# Minibinder substitutions against Mycoplasma dephospho-CoA kinase

A phenylalanine set among lysines and arginines is the most distinctive residue of this site on Mycoplasma dephospho-CoA kinase, the enzyme that completes coenzyme A synthesis. All structures and binding effects described here are computed predictions, and none is measured.

Target sequence: MVYKMIIGIYGKIGSGKTYISNKFINFHPEFKIINADDVSKKMLENQEIKSKLFEIDNNIIRDDKVDKKYLRKTLFTNKKLKQQVDSLLWPLISKQIQKEIKNNPNTNYIIEAALLFELNLTNLDLIVKVKSSLLKSIFRVLKRDKTNIRDILRIRRSQNKSIKRKKPDLAISDFYQLEFYIQKNRLLE

Starting binder, 94 residues: DDLYDELDDEFEEFFENMSDRELVTFFRLLLYLYDNGDGLGDPEPFLFGFSGSSATFIRRLLYNPDLRREIREMVRWARDVDREEDDDDDDDDR

Predicted complex (target, then binder):
Amino acid sequence: MVYKMIIGIYGKIGSGKTYISNKFINFHPEFKIINADDVSKKMLENQEIKSKLFEIDNNIIRDDKVDKKYLRKTLFTNKKLKQQVDSLLWPLISKQIQKEIKNNPNTNYIIEAALLFELNLTNLDLIVKVKSSLLKSIFRVLKRDKTNIRDILRIRRSQNKSIKRKKPDLAISDFYQLEFYIQKNRLLE
Amino acid sequence: DDLYDELDDEFEEFFENMSDRELVTFFRLLLYLYDNGDGLGDPEPFLFGFSGSSATFIRRLLYNPDLRREIREMVRWARDVDREEDDDDDDDDR
């Protein structure tokens, strides 16, 4: 009997969730990764979505493209605008992910998203939290000779509001804790 | 709950009260200490730029051997991850 398995992996910015997801599929090549940020990025190229963003705030769209710098700055400083953009995008991202899963009923998935619970997925078999270190995220910024530490603090605080009361099935610091848990519980046999 | 969650909350609260200049200075201090040995360098000359409460918190971090060991591993991890993910860096198209 082959069971379709869908694993959600979440964690704050800089937690290493992408590294863990990639390593997981190297050990389990029958899995595919859906990265919510990649889905979102592709949606921002869609004309209908750009038109809806323009209706929310004309300045989001510049030269028929999303002005990423403007959007990021405004989302941090304008709570009403943030709510309108999030209310538009999160359901669309969720719908696209659910469509991918429905269209491939025999495929195993990793759903990677910092704000996994905003996707309102009801078919996750395992929810994995990648423990996050604020210091690790900041060291990455400093290595790149950038001074955007305040932005990381703001992003992590916003992410924490979404996830701090949620309970995962498993919390890990590295890939081998996930692999050990799967083998111990015989989840992929 | 989780040890990382408790530490992160404490760090976030502490760093929220620092200026951007203090934040950059603090993390460059940590990198300097760990790039120049096993983290045993003297941080005191660099602390004059911090408020009293900030300096007290930084000393707590640096004189606790368990926290120093964790910070060293975080710096090492950050270097290794950056090497493996350099092609994925979100380069703001300036």
């Amino acid at each position: 009997m082959v069971y379709k398995m869908i694993i959600g992996i979440y964690g704050k910015i800089g937690s290493g969730k992408t590294y863990i997801s990639n390593k997981f599929i190297n050990f389990h090549p029958e899995f595919k990764i859906i990265n919510a940020d990649d889905v979102s990025k592709k949606m921002l190229e869609n004309q209908e979505i750009k038109s809806k963003l323009f209706e929310i705030d004309n300045n989001i769209i510049r030269d028929d493209k999303v002005d990423k710098k403007y959007l990021r700055k405004t989302l941090f400083t304008n709570k009403k605008l943030k709510q309108q953009v999030d209310s538009l995008l999160w359901p669309l991202i969720s719908k696209q992910i659910q469509k991918e899963i429905k269209n491939n009923p025999n495929t195993n998935y990793i759903i990677e998203a910092a704000l996994l619970f905003e996707l309102n997925l009801t078919n996750l078999d395992l929810i994995v939290k990648v423990k996050s270190s604020l210091l690790k995220s900041i060291f990455r910024v400093l290595k790149r000779d950038k001074t955007n530490i305040r932005d990381i603090l703001r992003i992590r605080r916003s992410q924490n509001k979404s996830i701090k009361r949620k309970k995962p099935d498993l919390a890990i610091s590295d890939f081998y804790q996930l692999e050990f848990y799967i083998q111990k519980n015989r989840l992929l046999e | 709950d989780d040890l990382y969650d408790e530490l992160d909350d404490e760090f976030e609260e502490f760093f929220e009260n620092m200026s951007d200049r203090e934040l950059v200075t603090f993390f460059r201090l940590l990198l300097y200490l760990y790039d120049n040995g096993d983290g045993l360098g003297d941080p005191e000359p660099f602390l004059f730029g911090f408020s009293g409460s900030s300096a007290t918190f930084i000393r707590r971090l640096l004189y606790n051997p368990d926290l120093r060991r964790e910070i060293r591993e975080m710096v090492r991890w950050a270097r290794d991850v950056d090497r493996e993910e350099d092609d994925d860096d979100d380069d703001d198209d300036r």

The starting binder has no reliable placement on the target. Each step makes substitutions in the current lead, the best binder so far, and is compared with it.

## The binder helices and acidic tail

Step 1 combines Asp8→Tyr, Asp20→Lys, Val81→Ala and Glu84→Val, and underperforms in silico. Removing acids may be a poor match for a basic site, but neither binder docks reliably, so contacts cannot confirm this.

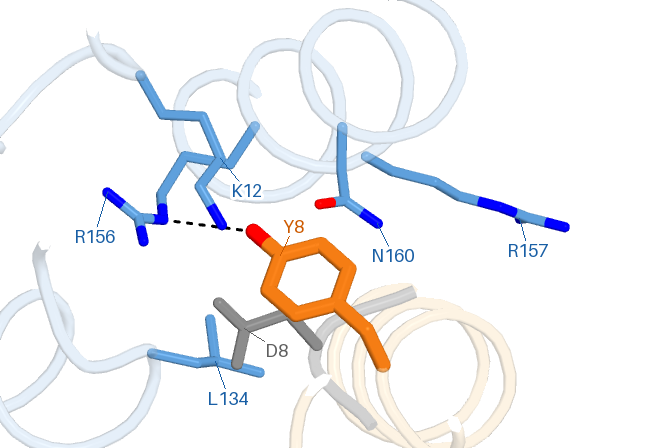
Asp8→Tyr near target Leu134, Arg156 and Arg157, overlaid with the old side chain gray, the new one orange and target residues blue. Each close-up shows one of several predicted models, with close polar atoms joined by dashes; the discussion ignores those that don't recur across predictions.

Step 2, with Leu23→Ile, Met74→Leu, Asp82→Met and Asp89→Pro, ranks about the same. Contacts can now be assigned: binder Ile23 meets target Ile149, Leu74 lies against target Leu135, Lys136 and Phe139, Met82 also reaches Phe139, and Pro89 rests on target Gly14. They bring no net advantage, and the set is not kept.

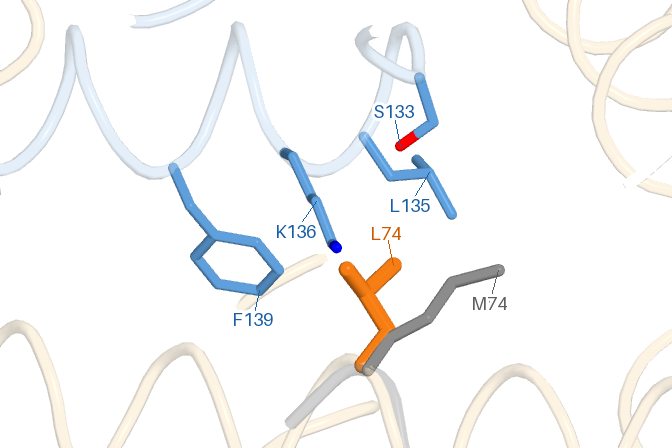
Met74→Leu, overlaid beside target Ser133, Leu135, Lys136 and Phe139.

Step 3 introduces Phe11→Ala, Asp20→Pro, Ala78→Ser and Arg79→Glu, and predicted affinity is lower. Placement remains uncertain, leaving the decline unexplained.

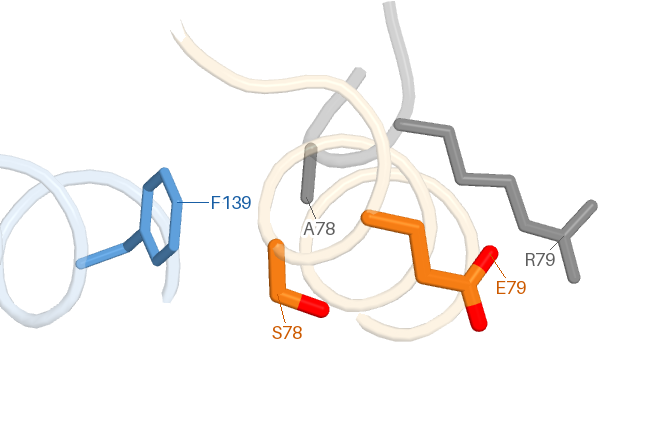
Ala78→Ser and Arg79→Glu, overlaid near target Phe139.

In step 4, Asp5→Gly, Glu12→Asp, Arg28→Pro and Asp90→Glu together rank worse. No dependable binding mode emerges, and glycine and proline may destabilize helices 1 and 2.

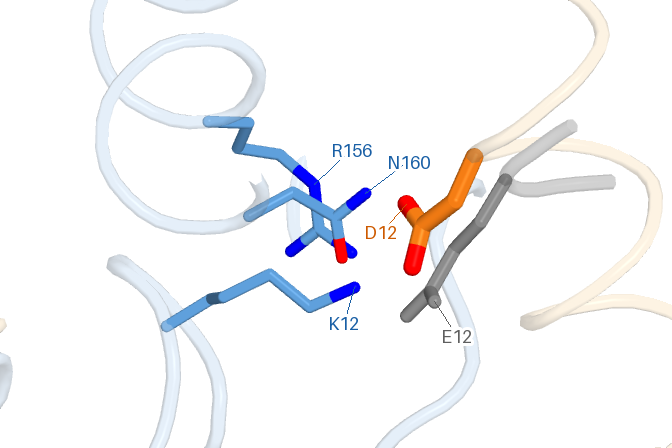
Glu12→Asp, overlaid near target Lys12, Arg156 and Asn160.

Step 5 tests Phe15→Glu, Val75→Ser, Glu85→Asp and Asp90→His, a set computed to be unfavorable. It makes hydrophobic helix positions polar, but again there is no trustworthy complex to interpret.

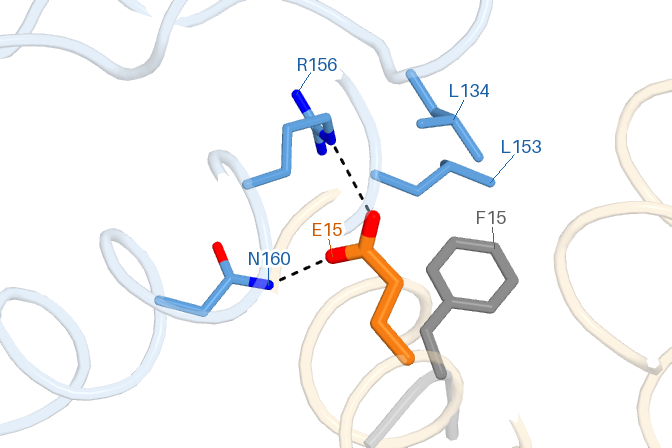
Phe15→Glu, overlaid near target Leu134, Leu153 and Arg156.

## The surface around target Leu135

Step 6 makes Phe11→Met, Glu16→Leu, Glu70→Tyr and Met74→Asn, and outperforms the starting binder in silico by a wide margin. The binder now has a defined position. In helix 1, Met11 contacts target Leu135, while Leu16 lies against target Leu153 and Arg157 and forms a backbone hydrogen bond to Arg150. In helix 5, Tyr70 grazes target Ser133, and Asn74 hydrogen-bonds to that serine while resting against target Leu135 and Lys136.

Leucine plausibly suits a hydrophobic patch better than glutamate does, and asparagine offers a polar partner to the serine at its edge. No substitution is isolated, so the credit belongs to the set, which is carried forward as the current lead.

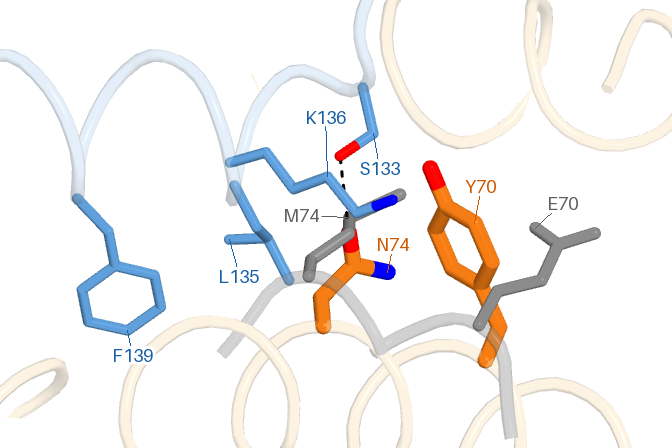
Met74→Asn and Glu70→Tyr with target Ser133, Leu135, Lys136 and Phe139.

With Met11→Lys, Tyr70→Ser, Asp88→Thr and Arg94→Met in step 7, predicted affinity is far lower. Reliable docking disappears. Lysine puts a charge where binder Met11 meets target Leu135, and methionine cannot reproduce the salt bridge from binder Arg94 to target Asp86. Either could matter, whereas binder Tyr70 and Asp88 have only marginal contacts to lose.

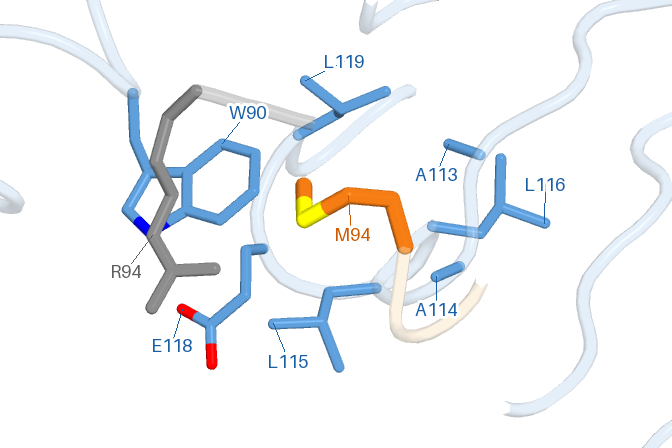
Arg94→Met, overlaid on the earlier pose near target Trp90, Ala114 and Leu115.

## The tail contacts and the target's Phe139 helix

Step 8 brings Leu31→Gln, Asp89→Pro, Asp93→Thr and Arg94→Asp, and ranks worse. Binder Leu31 sits against target Phe139, which glutamine only brushes. In the tail, position 89 loses its faint contacts, position 93 its backbone hydrogen bond to target Asp37, and position 94 its salt bridge. Both hydrophobic and polar losses may contribute.

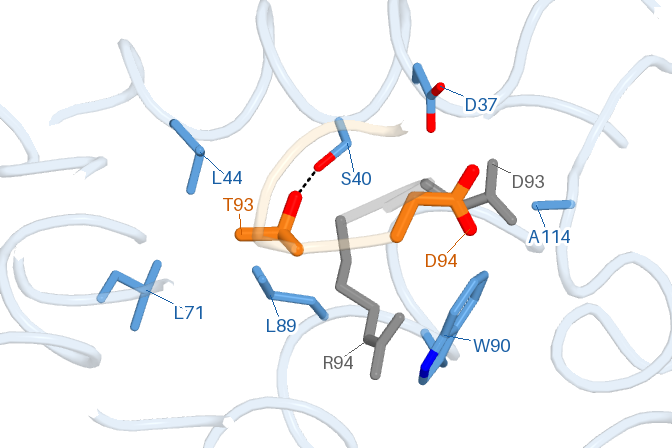
Arg94→Asp and Asp93→Thr near target Asp37, Ser40, Leu89 and Trp90.

Step 9, comprising Tyr70→Arg, Asn74→Ser, Val75→Ala and Glu85→Pro, underperforms in silico. The shorter binder Ser74 stays in contact but lacks the hydrogen bond to target Ser133, and Pro85 gives up the contact with target Tyr19. Binder Ile71 also parts from target Leu135. Added contacts with target Phe139, Leu142 and Arg150 apparently do not compensate.

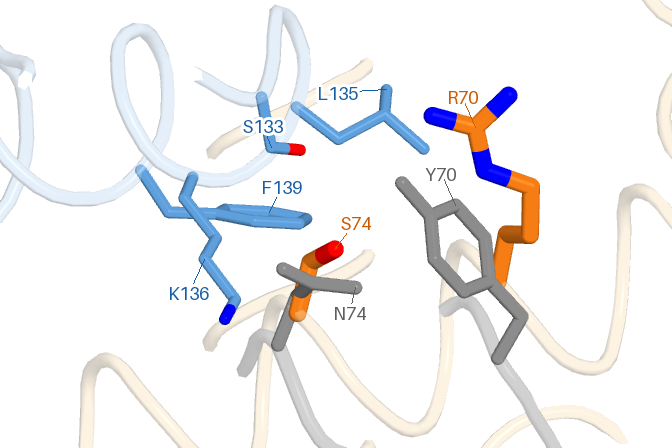
Asn74→Ser and Tyr70→Arg with target Ser133, Leu135, Lys136 and Phe139.

Step 10 makes Val81→Leu alone, and predicted affinity is essentially unchanged. Packing against target Lys143 replaces a backbone hydrogen bond to it, while elsewhere new contacts accompany a lost salt bridge. The exchange appears even, and valine stays.

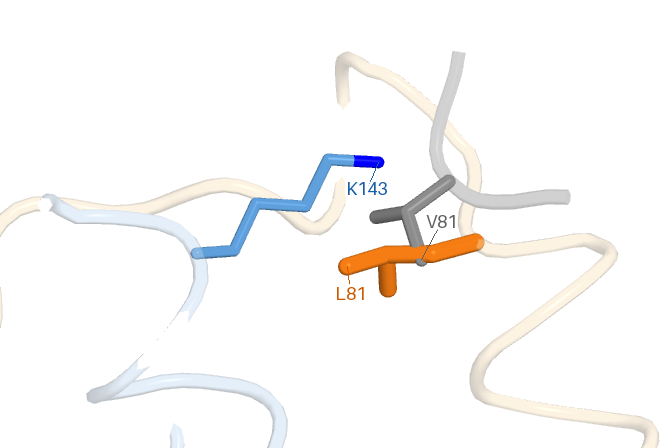
Val81→Leu beside target Lys143.

Step 11 makes Asp82→Met alone, and predicted affinity is higher. The aspartate has no lasting target contact. Methionine lies against target Phe139, Arg140 and Lys143 and forms a backbone hydrogen bond to Lys143, as binder Val81 loses its own. Its flexible, nonpolar side chain probably suits both the aromatic ring and the hydrocarbon stems of the basic residues.

The gain comes despite lost salt bridges from binder Asp91 and Asp92 to target Lys17 and Arg72, and this variant becomes the current lead. The same substitution is part of the neutral set in step 2, so its benefit may depend on the surrounding sequence or be masked by companion substitutions.

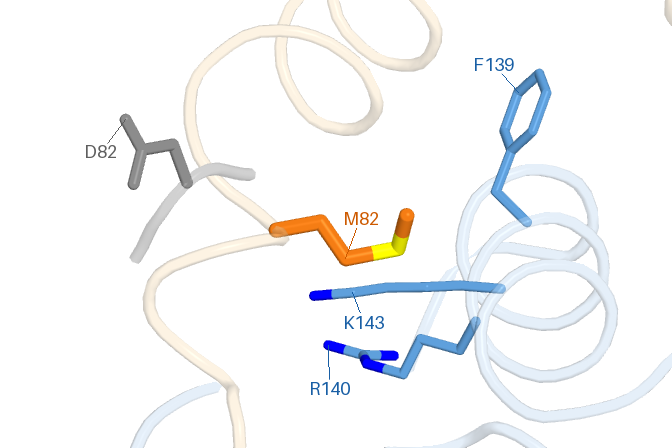
Asp82→Met, overlaid against target Phe139, Arg140 and Lys143.

Step 12 combines Leu29→Phe, Trp77→Phe, Asp87→Glu and Arg94→Asp, and is computed to be strongly unfavorable. Local contacts explain little: binder positions 29 and 87 remain off the target, Phe77 still meets target Lys136 and Arg140, and position 94 loses only a glancing contact. The cost may be indirect, since binder Glu12 and Phe15 lose packing with target Leu134 and Leu135, respectively.

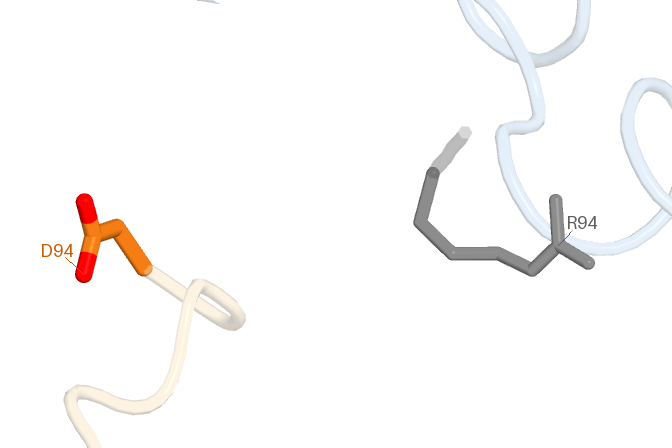
Arg94→Asp in overlay, with no target residue close enough to draw.

## The basic rim and the hydrophobic patch

In step 13, Glu13→Tyr, Leu31→Val, Asp91→Tyr and Arg94→Trp rank far worse. Binder position 13 loses its salt bridge to target Arg157, and the shorter Val31 no longer reaches target Phe139. These losses seem to outweigh both the removal of binder Asp91 from beside the like-charged target Asp37 and Asp145 and a new contact between Trp94 and target Leu89.

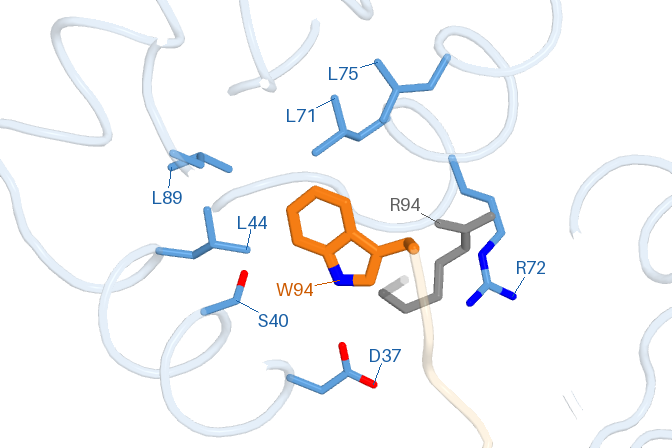
Arg94→Trp near target Asp37, Leu75 and Leu89.

Step 14 introduces Met11→Gln, Glu12→Ile, Met18→Leu and Arg94→Met, and underperforms severely in silico. The binder no longer settles in a credible position. In the current lead, Glu12 contacts target Leu134 and pairs with target Arg156, and the Met18 backbone bonds to target Arg150. Isoleucine cannot keep the charge pair, a possible cause that this set does not isolate.

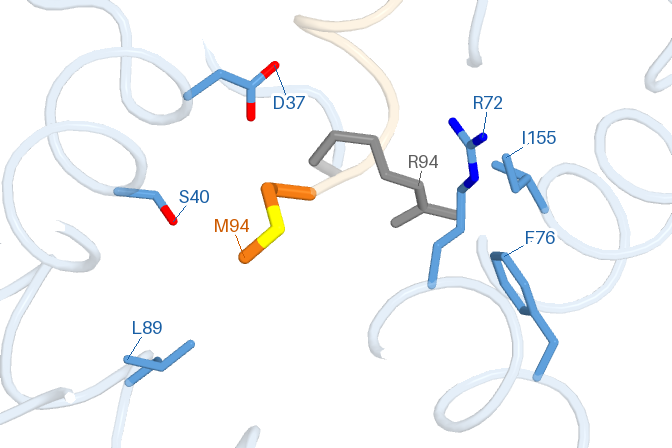
Arg94→Met near target Asp37, Arg72 and Leu89.

For step 15, with Leu31→Val, Glu85→Phe, Asp90→Ser and Arg94→Lys, predicted affinity is much lower. The binder shifts, and Val31 again falls short of target Phe139. Binder position 85 loses its salt bridge to target Arg140. Position 90 loses those to target Lys17 and Arg144, along with a hydrogen bond to the target Gly14 backbone. These acids probably help anchor the tail.

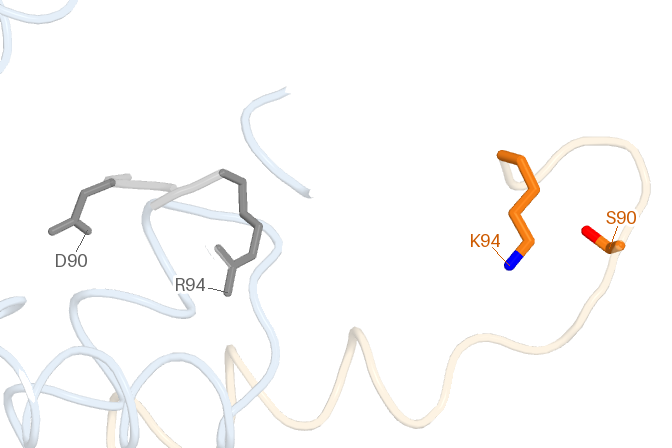
Asp90→Ser and Arg94→Lys in overlay, with no target residue near enough to show.

Step 16 makes Phe15→Met alone and ranks worse. The binder's phenylalanine spans target Leu134, Leu135 and Leu153, whereas methionine retains only Leu153. Binder Leu23, Phe27 and Leu31 also lose contact with target Ile149, Leu135 and Phe139, respectively. The broad, rigid ring therefore seems both to cover the patch and to help position helix 2.

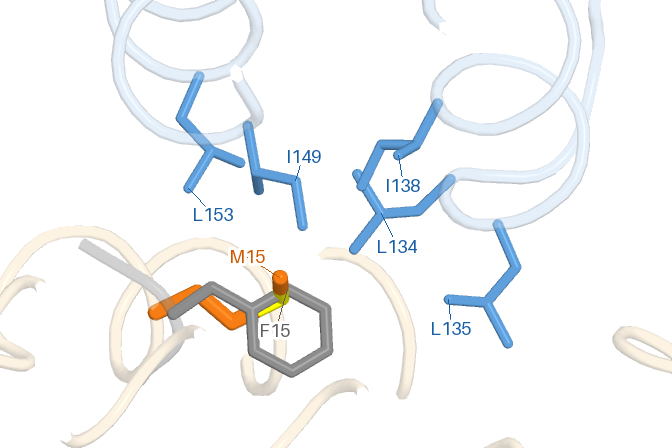
Phe15→Met among target Leu134, Leu135, Ile138, Ile149 and Leu153.

## The interface as a whole

The best design is that of step 11, carrying Phe11→Met, Glu16→Leu, Glu70→Tyr, Met74→Asn and Asp82→Met. It ranks far better than the starting binder, and its interface is predicted with confidence.

Final sequence: DDLYDELDDEMEEFFLNMSDRELVTFFRLLLYLYDNGDGLGDPEPFLFGFSGSSATFIRRLLYNPDLRRYIRENVRWARDVMREEDDDDDDDDR

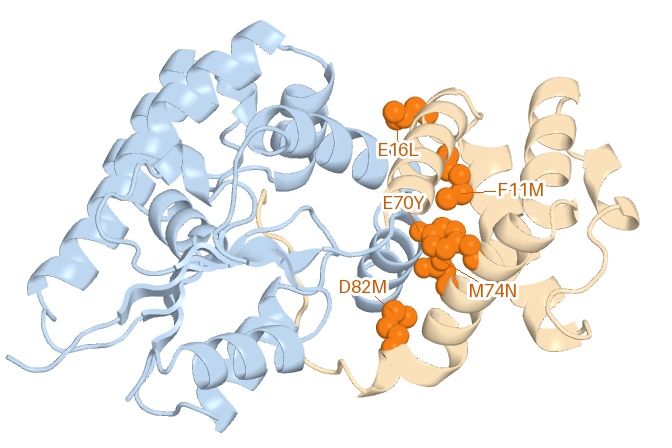
The final complex, with the target pale blue, the binder pale orange and side chains that differ from the start as orange spheres.

The predictions favor a binder that covers target Leu134, Leu135, Phe139, Ile149 and Leu153 with hydrophobic side chains. Binder Phe15, Leu16, Leu23, Phe27, Leu31 and Met82 supply much of this surface. Single substitutions support phenylalanine over methionine at 15 and methionine over aspartate at 82. Support for leucine at 16 and 31, and for an asparagine at 74 that bonds to target Ser133, comes only from grouped substitutions.

Around this core, the models favor acids with specific partners: binder Glu12, Glu13, Asp20 and Glu85 pair with target Arg156, Arg157, Arg150 and Arg140, respectively, and binder Asp90 with target Lys17 and Arg144. They argue against shortening the core side chains or making them polar, and against neutralizing the paired acids. Every set that replaces binder Arg94 also ranks lower, although its final contact is faint and its own contribution is unresolved.